# Antibody mutations against a Bacteroidota carboxypeptidase regulatory-like domain

A phenylalanine on a β-strand marked this site on a carboxypeptidase regulatory-like domain-containing protein from Bacteroidota, flanked by prolines and acidic residues. The binder was an antibody Fv, numbered sequentially along each chain. All structures and outcomes here were computed, and experiments might show different effects.

Target: MMNKYAVIFLVTLLPLFSCKKIEGEGGRSTIVGKVFMSDKSGNNQGEYFIPDYDVFIIYGEENDIYDEDMKTNFDGSFEFKNLREGTYTIYSYSEVSTNPSGLEPVFKTVTIGKKETVDIGTIEVSK

Starting design: VH: QVQLQQSGTELVMPGASVKMSCKASGYTFTDAYIHWVKQRPGQGLEWIGSINPGNLDISHNEKFKGKATLTVDESSSTAYMQLSSLTSEDSAVYFCSRTGLLFLAMQYWGQGTSVTVSS VL: DIVLTQSPAILSVSPGERVSFSCRASQNVHQSLHWYQQRTNESPRLIIKYASQRESGIPSRFSGSGSGTDFTLSINSVESEDIADYYCQQSHSDPWTFGGGTKLELK

Predicted complex (target, then binder):
Amino acid sequence: MMNKYAVIFLVTLLPLFSCKKIEGEGGRSTIVGKVFMSDKSGNNQGEYFIPDYDVFIIYGEENDIYDEDMKTNFDGSFEFKNLREGTYTIYSYSEVSTNPSGLEPVFKTVTIGKKETVDIGTIEVSK
Amino acid sequence: QVQLQQSGTELVMPGASVKMSCKASGYTFTDAYIHWVKQRPGQGLEWIGSINPGNLDISHNEKFKGKATLTVDESSSTAYMQLSSLTSEDSAVYFCSRTGLLFLAMQYWGQGTSVTVSS
Amino acid sequence: DIVLTQSPAILSVSPGERVSFSCRASQNVHQSLHWYQQRTNESPRLIIKYASQRESGIPSRFSGSGSGTDFTLSINSVESEDIADYYCQQSHSDPWTFGGGTKLELK
């Protein structure tokens, strides 16, 4: 009696986890970088490292949804800590007037090892 | 499973109009754009326009402004495109496709609706 | 409008060969450049998004590179199921535009 129901529950769980990611929290690696704004909108143009700006991380190479987000610090910097080794995709967005969404993502992909801090440089966004 | 199911083949007379459908399933209809793409026989792909079912914003390729009218029915999760004043140049396969609201790659496509404008 | 120029028009290769497809944009499209595969009598299928990101379910033999105006799709070992037309498409600026396509055929 108990085996039939236990097998059903086990089988339904196995298909849900058939595609396993290595990437994610639980490691000791860190990704750092900055976001640089090239503001060419209107009369108030400028170029600067932008504070309080959204940055997103995807664990792996799929980009259907982000896994975590943060805002840049005063100096435009960001930091995603406690990562396992693997490949990560970091993005922020530009504002554009010429497409349906009004936004355009800017991606950087990086592969990191264990116990390291990797500086991916600057994500350059515009408006 | 995201699916876009398009309406069947249309044979129409010059000067008439045709309205085709694209029924979406497997996602929240208002969370994505629906796009329309034209492909004439043996030719490439041409973007017609897009509609956001959530706020009804429409973008058109200027070439198709006045030719194509994009609408949605949220209650049936269905997008529509009407082509007016048909000529032989409108004979093509018309695809609907879906993008996200930020990630604008056309990840999902309908099977296409073939339109033939008879002489 | 942003013109996407694909070259060559036709690629003829043997199975197992590496092949590259070129797409050049008339204006900077940043990373907003996507690649589609279309087999005869089928709908287009997304292969590569945002220049270099392989779509889920696409074999690892496909890769993309480039940014700005020059983009490349590569297949590192062509298989018979890869016979198709390949299109690039930009989503940077309305109207969205497609390249003219490159036909991949086997010798």

## 1. Light-chain K49R

The calculation was about neutral on light-chain K49R. The framework lysine had hydrogen-bonded to and packed against target Asn63, whereas arginine only grazed that residue, Ile58 and Asp64. Two other binder contacts with Asn63 also vanished, suggesting that it contributed little. Lysine was retained.

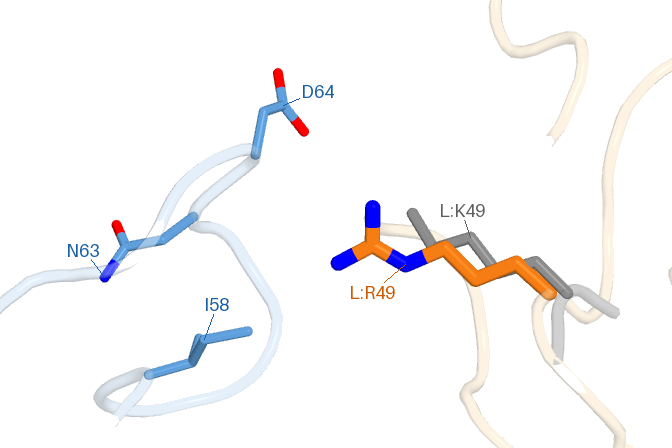
Light-chain K49R near target Ile58, Asn63 and Asp64, with the old side chain gray, the new one orange and target residues blue. The close-ups each come from a single predicted structure, whose polar contacts are dashed; the text goes by what most predictions agree on, which may be fewer bonds.

## 2. Heavy-chain F103V and light-chain Q31F

Together, heavy-chain F103V and light-chain Q31F were strongly disfavored. In CDR-H3, Phe103 had rested against target Asn63, Asp64, Tyr91, Pro105 and Phe107, while Gln31 in CDR-L1 had packed on target Phe107 and hydrogen-bonded to its backbone. The mutant could not be placed reliably, perhaps because both grips on that residue changed at once.

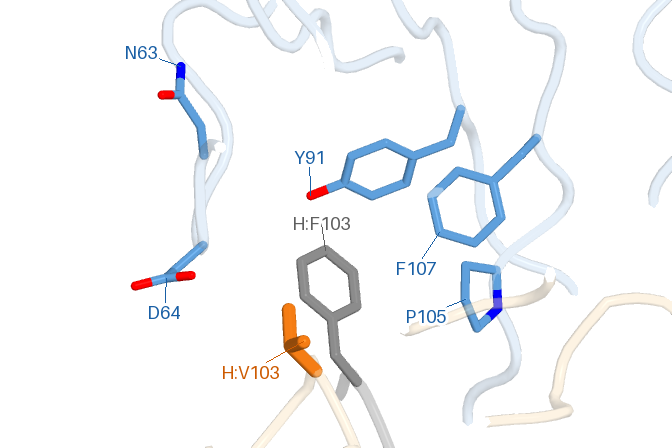
Heavy-chain F103V beside target Tyr91, Pro105 and Phe107.

## 3. Heavy-chain L104F and light-chain S56E

Heavy-chain L104F with light-chain S56E came out about level with the starting design and was not kept. Phenylalanine extended the leucine's contact with target Asn99 to Pro100 and Ser101, but glutamate put a negative charge near target Glu62. Extra packing and repulsion may have cancelled, or neither may have mattered much.

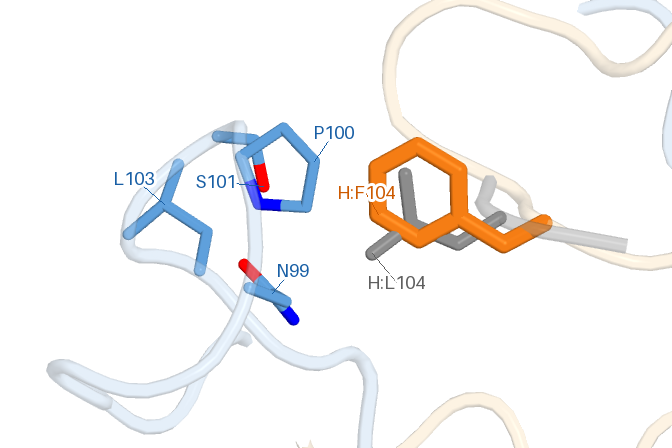
Heavy-chain L104F beside target Asn99, Pro100 and Ser101.

## 4. Light-chain Q31F

Alone, light-chain Q31F was disfavored by the calculation. The ring could not replace glutamine's hydrogen bond to the target Phe107 backbone and found no stable contact of its own. The setback was smaller than in mutant 2, suggesting that heavy-chain F103V had added to the damage there.

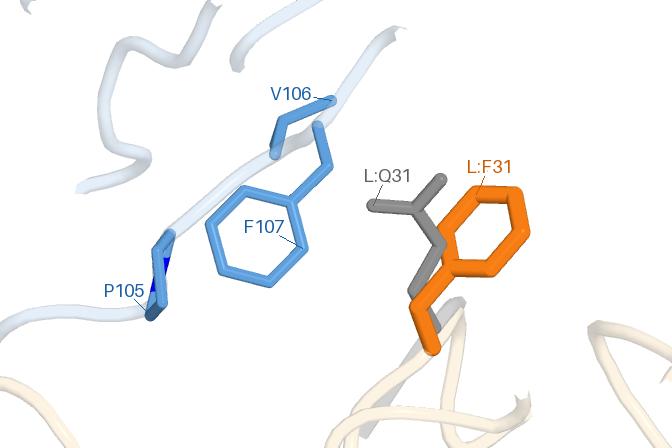
Light-chain Q31F near target Pro105, Val106 and Phe107.

## 5. Light-chain Q31S and H92R

The calculation heavily disfavored light-chain Q31S combined with H92R. Serine gave up target Phe107 for a backbone-mediated hydrogen bond with Glu104. In CDR-L3, histidine had hydrogen-bonded to and packed on target Glu104; arginine formed a salt bridge there and added contacts with Val96 and Asn99. These gains evidently did not compensate, though either mutation could have been responsible.

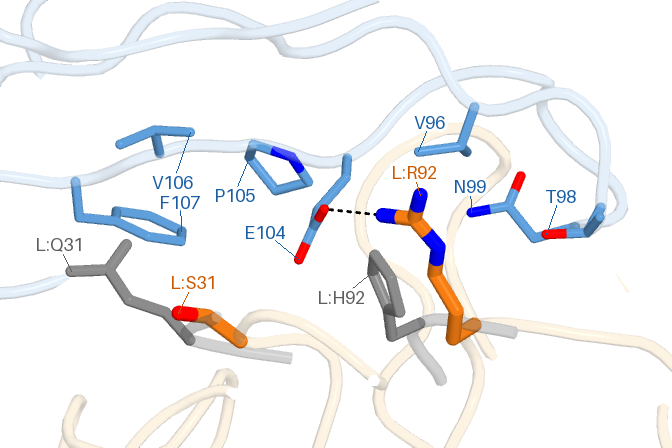
Light-chain Q31S and H92R near target Val96, Glu104 and Phe107.

## 6. Light-chain S32K and D94H

Light-chain S32K plus D94H was also strongly disfavored. Ser32 had hydrogen-bonded to target Glu104, and Asp94 had paired backbone to backbone with target Thr98. No dependable model of the complex emerged. Lysine's charge would seem to suit the glutamate, but its length may not have fitted.

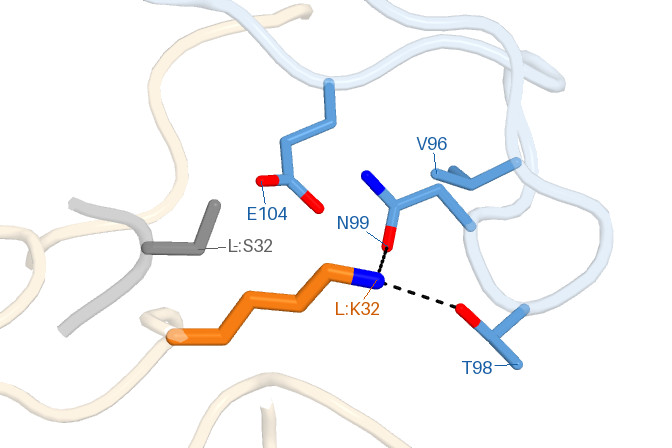
Light-chain S32K near target Thr98 and Glu104.

## 7. Heavy-chain Y33V

Relative to the starting design, heavy-chain Y33V was disfavored. The CDR-H1 tyrosine had packed on target Pro100, whereas valine made no lasting contact. Aromatic rings sit well against proline, and valine was probably too short to reach it.

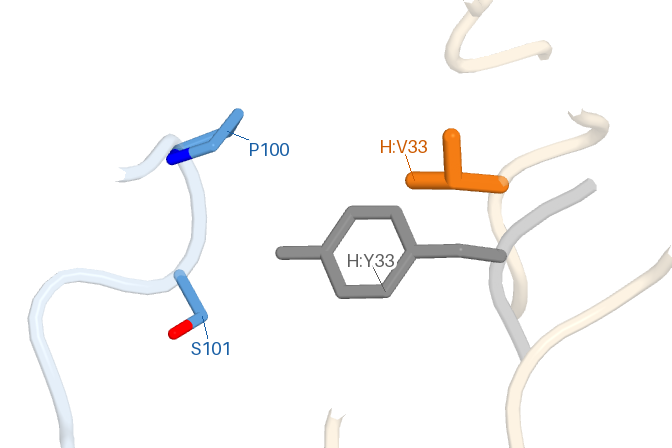
Heavy-chain Y33V near target Pro100 and Ser101.

## 8. Light-chain H92R

On its own, light-chain H92R was disfavored by a wide margin. Arginine again bridged to target Glu104 and touched Val96, but histidine's packing on Glu104 was gone, as was the hydrogen bond from light-chain Gln31 to the target Phe107 backbone. This mutation could therefore account for mutant 5, with a compact ring apparently fitting better than a long cation.

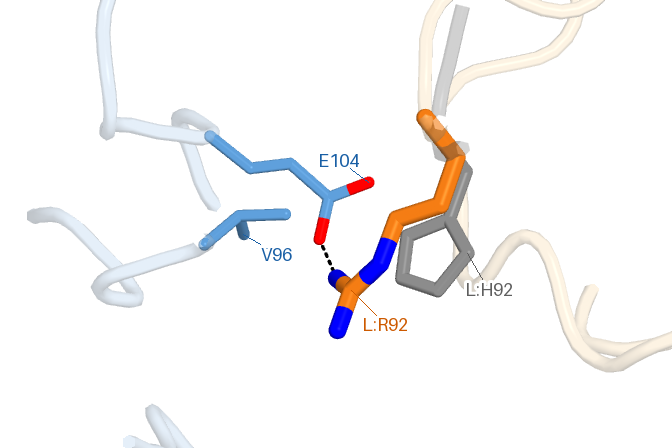
Light-chain H92R beside target Val96 and Glu104.

## 9. Light-chain S32N

The calculation strongly disfavored light-chain S32N. Serine had offered a hydroxyl to target Glu104, and although asparagine can also donate hydrogen bonds, the mutant had no trustworthy placement. Taken with mutant 6, this suggested room for only a small side chain.

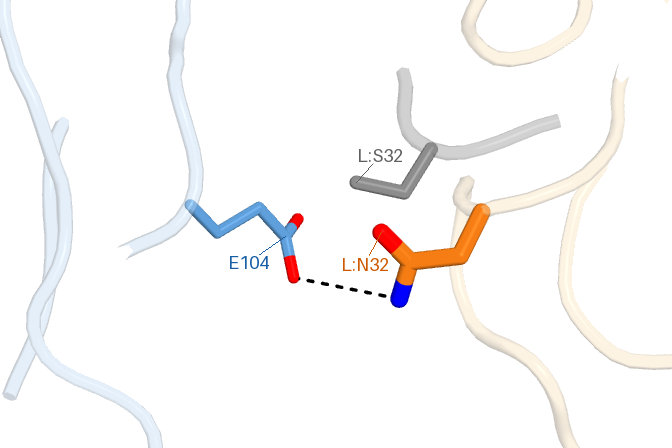
Light-chain S32N near target Glu104.

## 10. Light-chain Q53L and D94L

Light-chain Q53L with D94L was favored by the calculation and became the best design so far. In CDR-L2, Leu53 traded a hydrogen bond to target Asn63 for packing on Thr89, while staying against Phe107. Leu94 kept the backbone pairing with target Thr98 and added contact with Pro100. Both plausibly covered nonpolar surface, but their contributions were not separated.

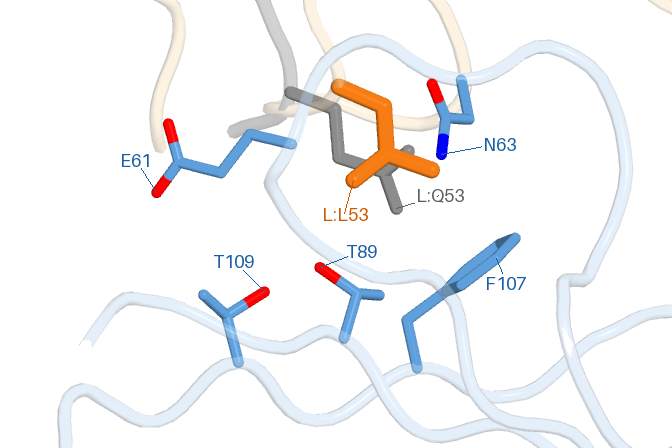
Light-chain Q53L near target Asn63, Thr89 and Phe107.

## 11. Heavy-chain L102R and light-chain S93R

Added to mutant 10, heavy-chain L102R and light-chain S93R were favored, and both were carried forward. Arg102 packed on target Tyr93 and Leu103, as leucine had, while Arg93 lay against target Thr98, which serine had only brushed. Neither formed a salt bridge, though the pair may have helped through packing or general attraction to the acidic target.

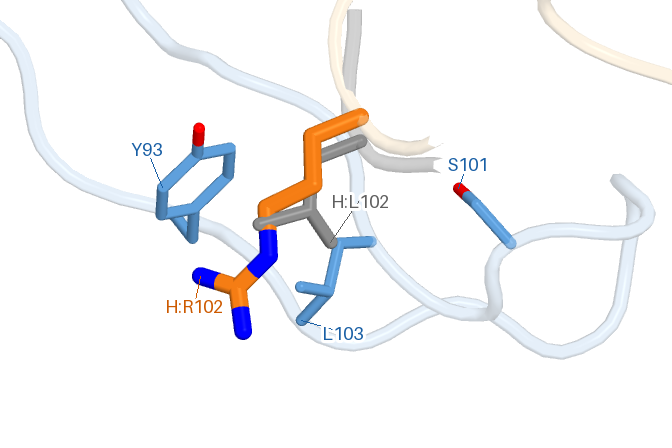
Heavy-chain L102R beside target Tyr93 and Leu103.

## 12. Light-chain W96F

The calculation favored light-chain W96F over mutant 11, making it the best design so far. Both rings packed on target Pro100, so the contacts did not explain the gain. The smaller ring may simply have fitted more comfortably.

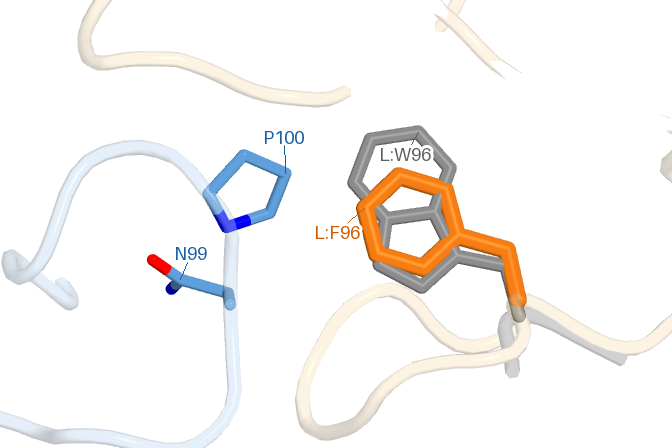
Light-chain W96F beside target Asn99 and Pro100.

## 13. Light-chain L53Q and F96W

Restoring two starting residues through light-chain L53Q and F96W was strongly disfavored against mutant 12. Glutamine kept target Phe107 but lost Thr89, and tryptophan still touched target Pro100. Undoing the gain at position 96 presumably explained part of the drop, and the lost packing may have added to it.

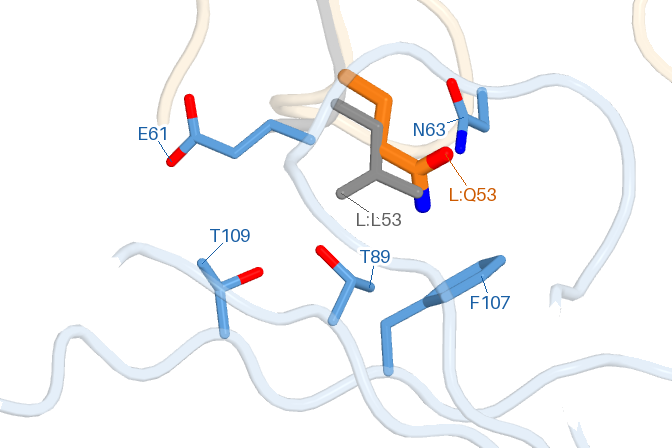
Light-chain L53Q near target Thr89 and Phe107.

## 14. Heavy-chain L104S and light-chain R93S

Compared with mutant 12, heavy-chain L104S plus light-chain R93S was disfavored. Ser104 lost the leucine's packing on target Asn99, and Ser93 only skimmed target Thr98. Shortening both side chains probably loosened the hold on this loop, and a positive charge was removed too.

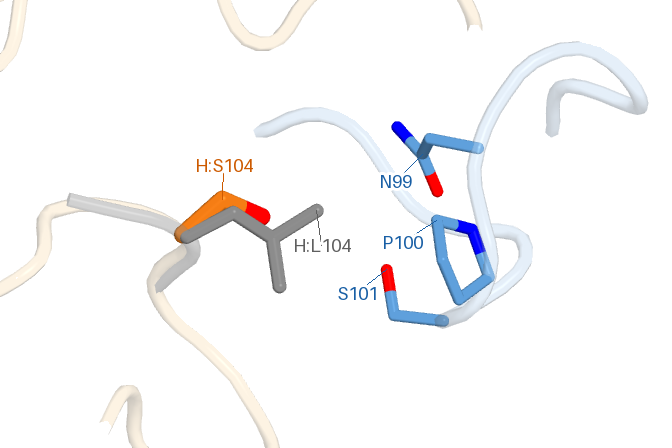
Heavy-chain L104S near target Asn99, Pro100 and Ser101.

## 15. Heavy-chain L104M and light-chain R93L

The calculation disfavored heavy-chain L104M with light-chain R93L, leaving mutant 12 in place. Methionine left target Asn99 and made only glancing contact with Pro100 and Ser101, while Leu93 still packed on target Thr98. As in mutant 14, the cost could have come from the lost Asn99 contact, the lost charge, or both.

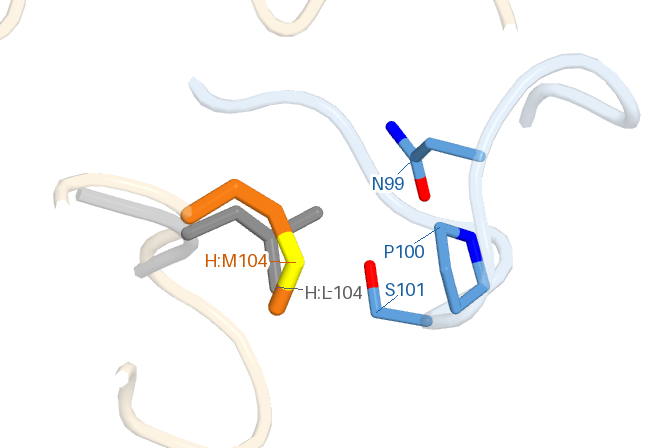
Heavy-chain L104M near target Asn99, Pro100 and Ser101.

## The overall best design

Mutant 12 was the best overall, strongly favored over the starting design and with a confidently modelled interface. It carried heavy-chain L102R and light-chain Q53L, S93R, D94L and W96F.

Final design: VH: QVQLQQSGTELVMPGASVKMSCKASGYTFTDAYIHWVKQRPGQGLEWIGSINPGNLDISHNEKFKGKATLTVDESSSTAYMQLSSLTSEDSAVYFCSRTGLRFLAMQYWGQGTSVTVSS VL: DIVLTQSPAILSVSPGERVSFSCRASQNVHQSLHWYQQRTNESPRLIIKYASLRESGIPSRFSGSGSGTDFTLSINSVESEDIADYYCQQSHRLPFTFGGGTKLELK

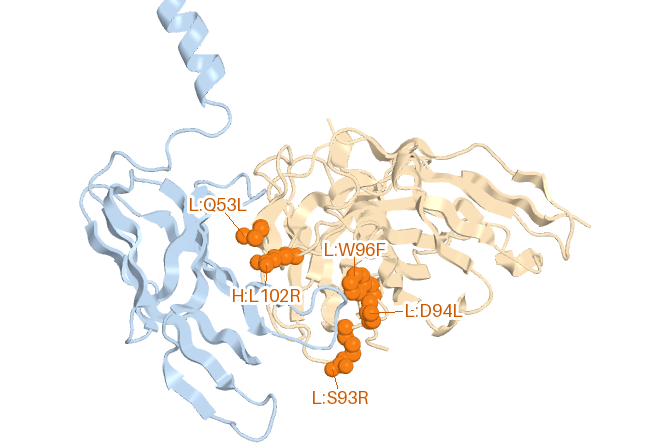
The final complex, with the target pale blue, the binder pale orange and side chains that differ from the start as orange spheres.

## What the predictions favored at this site

Around target Phe107 and Pro105, the predictions favored aromatic packing from heavy-chain Phe103 and light-chain Tyr50, with light-chain Gln31 hydrogen-bonding to the target backbone. At target Glu104, they favored compact hydrogen-bonding partners, light-chain Ser32 and His92.

At target Pro100, the preferred residues were heavy-chain Tyr33 and light-chain Phe96, the latter ahead of tryptophan. Light-chain Leu53 and Leu94 added nonpolar cover, while heavy-chain Arg102 and light-chain Arg93 added charge and packing, though these four were only tested in pairs. Heavy-chain position 104 appeared to need a side chain resting on target Asn99, such as leucine or phenylalanine.

The changes to avoid, by these predictions, were shrinking heavy-chain Tyr33 or Phe103, removing light-chain Gln31, and enlarging the partners of target Glu104, even for a salt bridge.